The target is the immunity protein Imm1 from Ruminococcus: MYFDEICKCLIKVNTMLISYDKGDITITDTDEIITLILDLAEKGMNEIWISEDNTSYPALAVLVNGRYACLNYFGNDNGDMYMSRGKENVEVSFNPGGTEWVAPADAVLPINTAIDCIRQFCKNYKLPDCIEWQNGV

The starting binder is a 119-residue nanobody: EVQLVESGGGLVQAGGSLRLSCAASGFGFPTLLSGWYRQAPGKQRVVVASISSLGTTHYANSVKGRFTISRDNAKNTVYLQMNSLKPEDTAVYYCARIYFDSGRLRQSWGQGTQVTVSS

Backbone model:
Amino acid sequence: MYFDEICKCLIKVNTMLISYDKGDITITDTDEIITLILDLAEKGMNEIWISEDNTSYPALAVLVNGRYACLNYFGNDNGDMYMSRGKENVEVSFNPGGTEWVAPADAVLPINTAIDCIRQFCKNYKLPDCIEWQNGV
Amino acid sequence: EVQLVESGGGLVQAGGSLRLSCAASGFGFPTLLSGWYRQAPGKQRVVVASISSLGTTHYANSVKGRFTISRDNAKNTVYLQMNSLKPEDTAVYYCARIYFDSGRLRQSWGQGTQVTVSS
């Protein structure tokens, strides 16, 4: 006999929607997402969006370029949005929407720090607490 | 600065269609997300549809299969095609964009366009 609690645990699959330049894919294993992001960063400027499948919010927009990243978090449809605050003090170019953009020096993260935040986001879909954030104004 | 202007609202009978347009002026900043929101009388503003910088779309469950968000980058315009309209779709519809303005993440809103669906 199959108990409801066991069924709920087995049915609750964390399916993530990943959007990038080759299209949209769904992934259930966070390590596969990390591998994809690192591969894209090695190739240069890339943009990756992560959300829970079939939801608009929350969403994490990940900009990468080599060993650097800039993160943008969107918590809901009511202005709950944040940009990463880093300590690299270097201006790095990214290519959001196909347009080159130089991120402010205080928004840039090392790629490994961004990956820590991505892992937290994939677990609970909340604003990661591994870094400080700056609110959009 | 960025200004957004909605158009295409109006009065339509249930089952009808409308196409909303959201034109942006003076835009030279990278756009991360564009969307359509609606606010019915006495309710909070909620997202109806969104389209990311990569072209990925999302829809509220209440409009899936009936509404389609699209964009024309050459015209700097975002559209909402609304088919099979229901009285429950009656609301003021707003477009919004989230974009980078220098070193800041900004969100701009249009002033809204009324959509009224009569039974």

The site spans target strands bearing Trp49, Phe74 and Met81 and the acidic Asp24 and Glu47, along with loops bearing Tyr57, Pro96 and Trp101. Nothing here is measured: every structure and outcome is computed. Numbering is sequential along each chain and follows no antibody scheme. Substitutions are always in the binder, and each design is compared with its parent, the best design so far.

The starting binder has no reliable pose, so the contacts of its CDR3 residue Phe100 are unknown. Does Phe100Leu improve binding?

Yes, predicted binding improves greatly, and this design becomes the parent. Leu100 rests against target Pro96 and Trp101 in a now well-defined complex. The smaller hydrophobic side chain may fit where a rigid ring cannot.

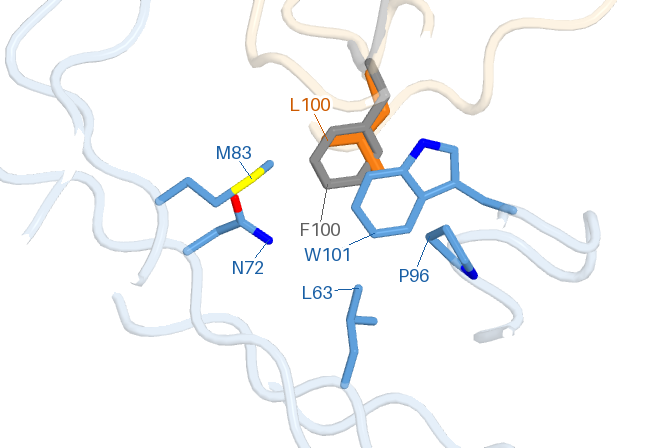
Phe100Leu is shown with the old side chain gray, the new one orange and target residues, including Pro96 and Trp101, blue. The close-ups each come from a single predicted structure, whose polar contacts are dashed; the description keeps to bonds found in a majority of the models.

In CDR2, Thr56 hydrogen-bonds to target Ser19 and Asp24, while CDR3's Arg106 lies against target Val137. Would Thr56Leu with Arg106Gln bind any differently from the parent?

Yes, more weakly in the prediction, so the parent stays. Leu56 touches target Leu17 and Ser19 without hydrogen bonding, and Gln106 only grazes target Gly136. The lost polar contacts are a plausible cause, though either substitution could contribute.

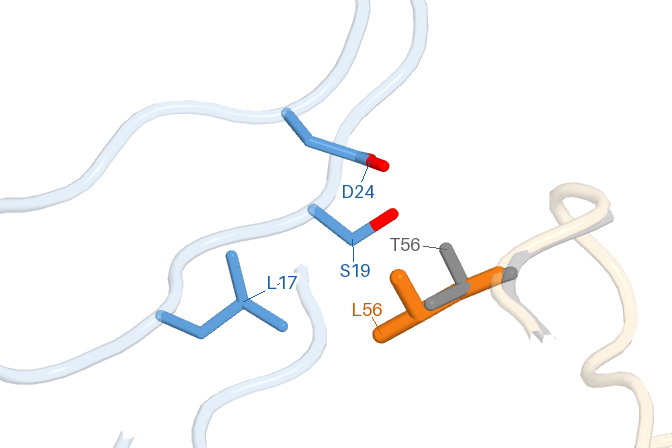
Thr56Leu is shown beside target Leu17, Ser19 and Asp24.

CDR2's Leu54 contacts target Ser19, Tyr20, Glu47 and Trp49, whereas CDR3's Ser102 has no consistent partner. What would you expect Leu54Trp with Ser102Trp to do to binding?

Probably weaken it greatly, and neither is kept. No reliable pose emerges. Tryptophan may be too bulky for the leucine's place, but the two effects cannot be separated.

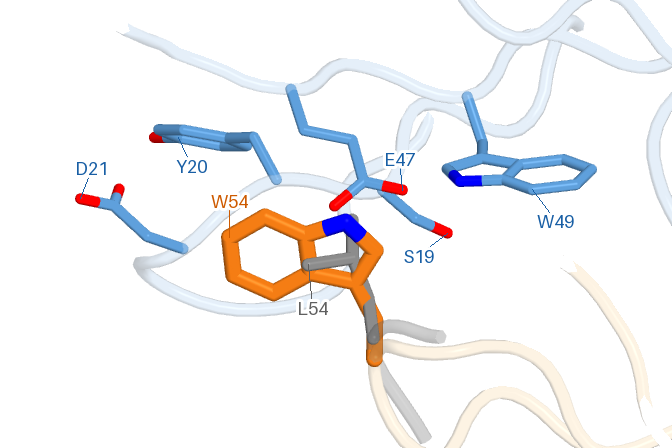
Leu54Trp is laid onto the parent's pose near target Tyr20, Glu47 and Trp49.

Binder Thr56 bonds to target Ser19 and Asp24, and its CDR2 neighbour His58 touches target Thr55 and Ser56, hydrogen-bonding to the former's backbone. If we make Thr56Tyr and His58Thr, do we lose affinity?

Yes, predicted affinity falls steeply, and the parent stands. The pose becomes uncertain, perhaps because two polar anchors are disturbed together.

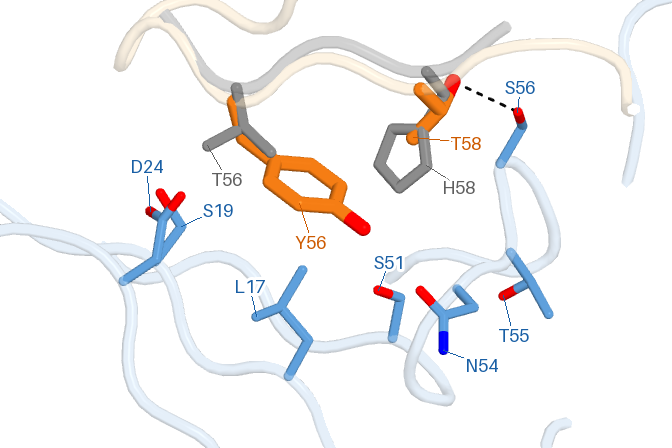
Thr56Tyr and His58Thr appear with target Ser19, Asp24, Thr55 and Ser56.

Ser53 in CDR2 hydrogen-bonds to target Glu47 and Trp49. Does Ser53Lys improve binding?

No, modelled binding is far worse, and serine stays. There is no dependable pose to inspect. Although lysine complements glutamate in charge, it is probably too long to reproduce serine's close hydrogen bonds.

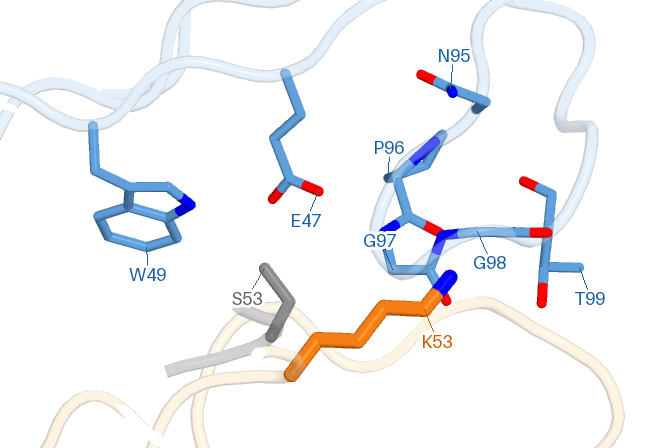
Ser53Lys is laid onto the parent's pose near target Glu47, Trp49 and Pro96.

CDR1's Pro30 meets target Pro96, Thr99 and Trp101, and CDR2's Ser52 touches target Trp49. Would Pro30Val with Ser52Trp bind any differently?

Yes, it is predicted to bind much more strongly and becomes the parent. Trp52 spreads across target Leu17, Ser19, Trp49, Ser51 and Ala59, while Val30 retains target Pro96 and Thr99. Elsewhere, binder Gln107 gains target Met81, binder Leu54 leaves target Ser19, and binder Leu105 leaves target Asn72 and Met83. The large ring plausibly buries strand surface that serine cannot reach, although neither substitution is tested alone.

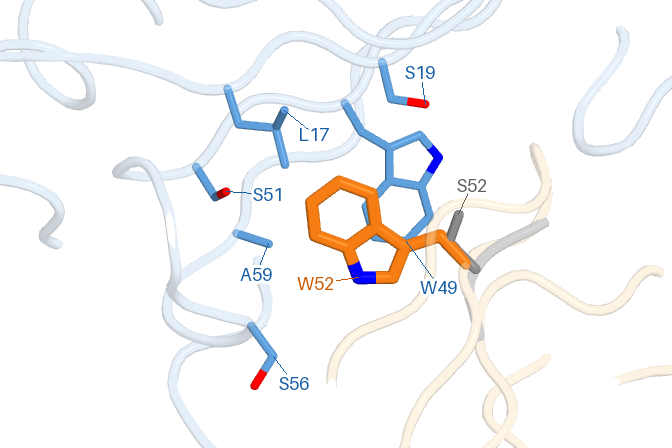
Ser52Trp is shown with target Leu17, Ser19, Trp49, Ser51 and Ala59.

Leu105 in CDR3 nestles against target Phe74, Met81 and Tyr82 and shares a backbone hydrogen bond with target Val137. What should Leu105Ser do to binding, if anything?

Probably weaken it, so leucine remains. Ser105 preserves the backbone bond but loses the packing, suggesting that this position needs a longer side chain.

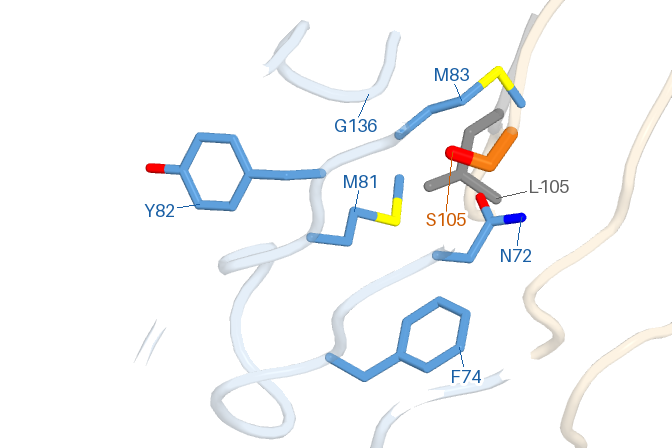
Leu105Ser appears beside target Phe74, Met81 and Tyr82.

Binder Val30 touches target Pro96 and Thr99, and binder Ser53 bonds to target Glu47 and Trp49. If we make Val30Trp and Ser53Glu, do we lose affinity?

Yes, computed affinity drops sharply, and both are discarded. The binder finds no convincing pose. Glu53 might repel target Glu47, and Trp30 might crowd the target loop, but both explanations are conjecture.

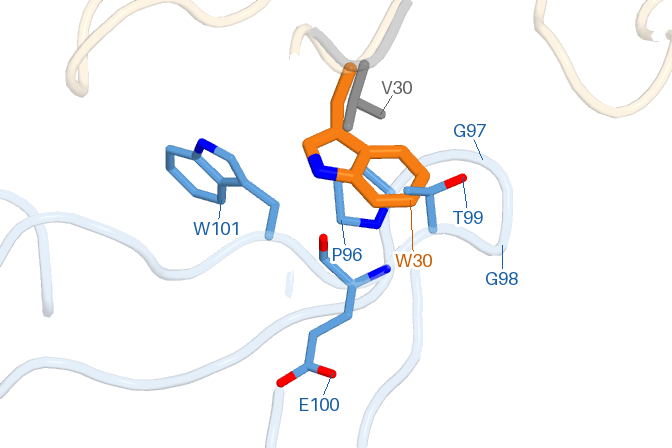
Val30Trp is laid onto the parent's pose near target Pro96, Thr99 and Trp101.

Ser50 in CDR2 only brushes target Ser56. Does Ser50Tyr improve binding?

No, predicted binding is much worse, and the parent is retained. Tyr50 presses against target Ser56 and Tyr57, but binder Leu32 loses target Phe74, binder Leu33 loses target Tyr57, and binder His58 loses its bond to target Thr55. The ring seems to make its contacts by displacing others.

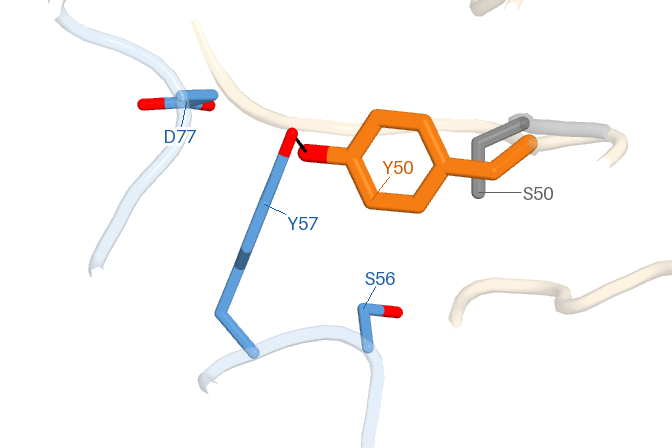
Ser50Tyr is shown with target Ser56, Tyr57 and Asp77.

CDR1's Leu33 lies against target Trp49 and Tyr57. Would Leu33Val bind any differently from the parent?

No, essentially no differently in the prediction, and it is not adopted. Val33 keeps only target Trp49, while binder Trp52 trades target Leu17 for target Ser56. A shorter hydrophobic side chain apparently suffices.

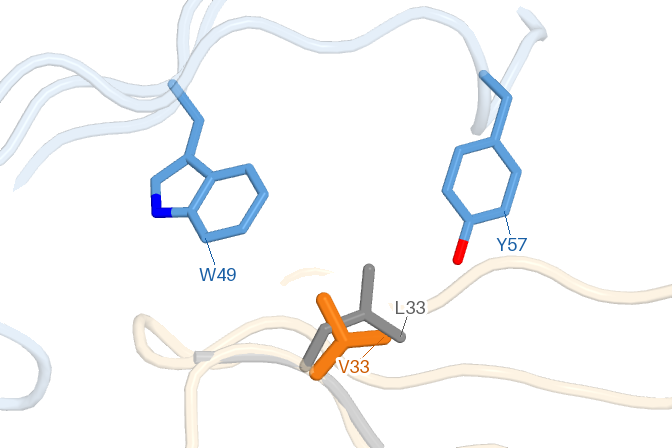
Leu33Val appears with target Trp49 and Tyr57.

Binder Thr56 sits against target Asp24, hydrogen-bonding to it and to target Ser19. What would you expect of Thr56Lys?

Probably weaker binding, so threonine stays. Lys56 forms a salt bridge with target Asp24 and touches target Leu17, and binder Val47 gains target Asp77. However, binder Trp52 loses target Leu17 and Ser51, and binder Leu33 loses target Trp49. The charge pair seemingly cannot repay the lost hydrogen bonds and disturbed packing.

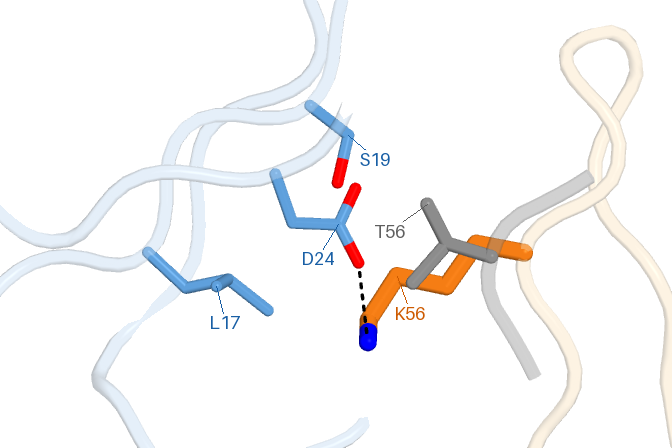
Thr56Lys is shown near target Leu17, Ser19 and Asp24.

CDR1's Leu32 contacts target Trp49, Asn72 and Phe74, while binder Thr56 bonds to target Ser19 and Asp24. If we make Leu32Met and Thr56His, do we lose affinity?

No, predicted affinity is roughly kept, and the parent is unchanged. Met32 still meets target Trp49 and Phe74. His56 touches target Leu17 and Asp24 and hydrogen-bonds to the latter. Each appears to preserve much of the old residue's role.

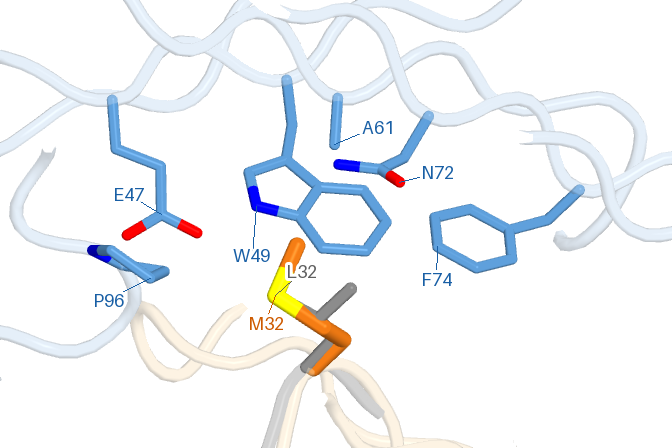
Leu32Met appears among target Trp49, Asn72 and Phe74.

Binder Leu32 meets target Trp49, Asn72 and Phe74, and binder Leu54 meets target Tyr20, Glu47 and Trp49. Does Leu32Gln with Leu54Lys improve binding?

No, computed binding is far worse, and the pair is dropped. Gln32 keeps both aromatic partners and hydrogen-bonds to target Asn72. Lys54 forms salt bridges with target Asp21 and Glu47 but leaves target Trp49. Stripping water from polar groups is costly, which may outweigh these new bonds, though neither substitution can be blamed alone.

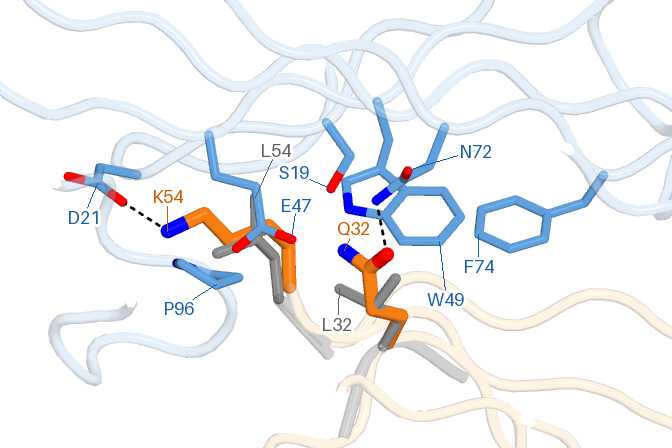
Leu32Gln and Leu54Lys are shown with target Asp21, Glu47, Trp49, Asn72 and Phe74.

In CDR3, Leu105 contacts target Phe74, Met81, Tyr82 and Val137, and Gln107 rests on target Met81. Would Leu105Arg with Gln107Arg bind any differently?

Yes, far more weakly as modelled, so neither is carried forward. Arg105 hydrogen-bonds to the backbone of target Met81 and Tyr82 but loses target Phe74 and Val137. Arg107 merely skims target Asn78, Gly79 and Met81, and binder Leu33 loses target Tyr57. Two added charges may be a poor match for this largely nonpolar patch.

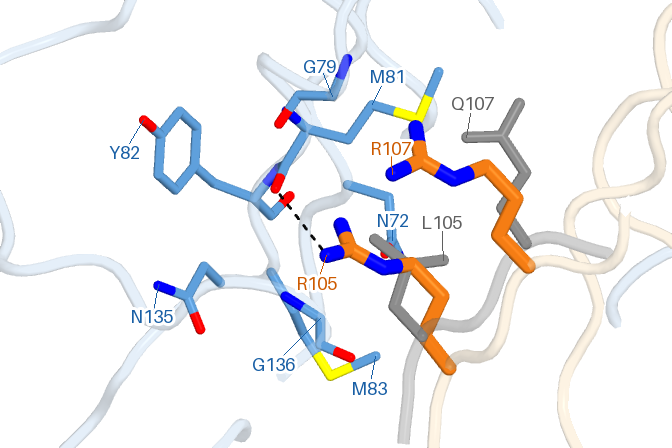
Leu105Arg and Gln107Arg appear with target Gly79, Met81 and Tyr82.

CDR3's Gly103 grazes target Met83, Trp101 and Pro104, while binder Leu105 contacts target Phe74, Met81, Tyr82 and Val137. What would Gly103Glu with Leu105Gln do to binding?

Probably almost nothing, and the parent stays. Glu103 just brushes target Pro104. Of the leucine's partners, Gln105 keeps only target Met81, but it adds a hydrogen bond to target Asn72 that may compensate.

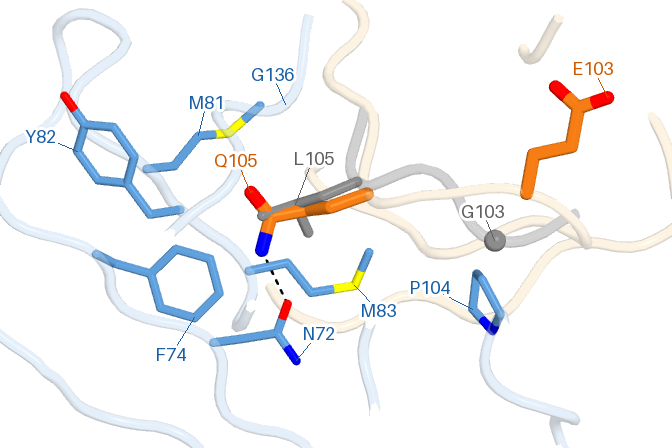
Gly103Glu and Leu105Gln are shown with target Asn72, Met81 and Pro104.

In CDR3, Ile98 lies against target Phe74 and Met81, and Arg104 scarcely reaches target Val137. If we make Ile98Ala and Arg104Gly, do we lose affinity?

No, we gain predicted affinity, and this design becomes the parent. Ala98 keeps target Phe74, Gly104 lightly touches target Met83, Trp101 and Pro104, and binder Leu105 gains target Met83. Smaller residues may let the loop settle more comfortably, though their separate contributions are unknown.

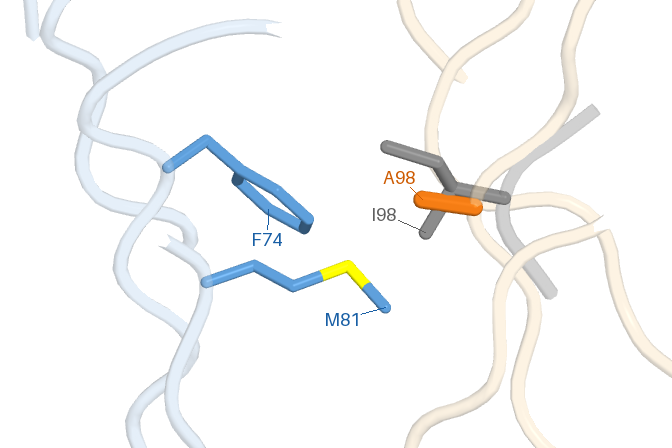
Ile98Ala appears beside target Phe74 and Met81.

CDR3's Arg106 now makes only glancing contact with target Met81, Gly136 and Val137. Does Arg106Gly improve binding?

No, it is predicted to be roughly neutral, and arginine stays. Gly106 still grazes target Met81 and Gly136, so the side chain probably contributes little.

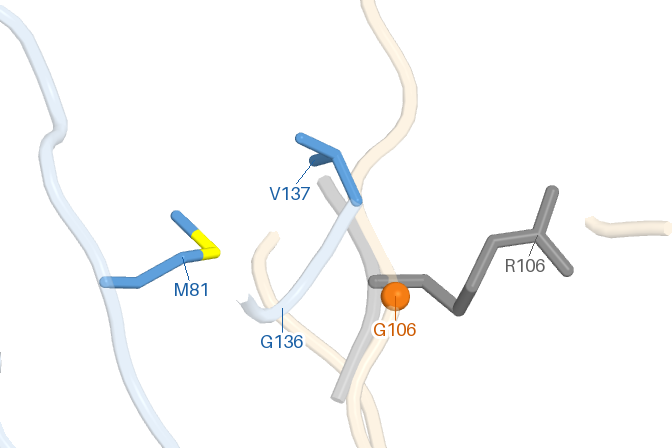
Arg106Gly is shown with target Met81, Gly136 and Val137.

The best design overall combines Pro30Val, Ser52Trp, Ile98Ala, Phe100Leu and Arg104Gly. It has a confidently modelled interface and is predicted to bind far better than the starting nanobody.

Its sequence is: EVQLVESGGGLVQAGGSLRLSCAASGFGFVTLLSGWYRQAPGKQRVVVASIWSLGTTHYANSVKGRFTISRDNAKNTVYLQMNSLKPEDTAVYYCARAYLDSGGLRQSWGQGTQVTVSS

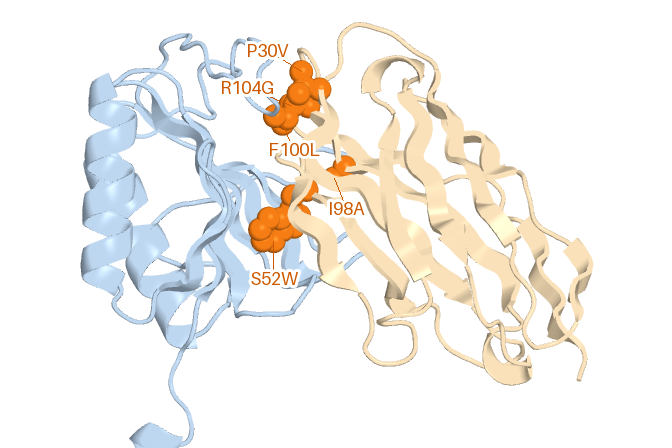
The whole final complex shows the target in pale blue and the binder in pale orange, with side chains that differ from the start as orange spheres.

What, then, does this target want from a binder?

The predictions favor hydrophobic cover around target Trp49 and Phe74, supplied by binder Leu32, Leu33, Trp52 and Leu54, with methionine tolerated at 32 and valine at 33. Against target Pro96 and Trp101, they prefer leucine to phenylalanine at binder position 100. Elsewhere in CDR3, they favor small residues at 98 and 104 together, and an uncharged side chain at 105 long enough to reach target Met81, such as leucine or glutamine. Binder position 106 seems permissive.

They also favor keeping the polar anchors: binder Ser53 for target Glu47 and Trp49, and threonine or histidine at binder position 56 for target Asp24. Binder His58 and the framework residues Tyr37 and Arg45 add hydrogen bonds to target Thr55, Tyr57 and Asn78 respectively, although their individual value is untested.

The predictions disfavor a bulky ring at binder position 50 and lysine at 53 or 56, and the paired designs that put a positive charge at 54 or 105 also fare poorly. Despite the site's acidic residues, a new salt bridge appears to be a poor trade for existing hydrogen bonds and close packing.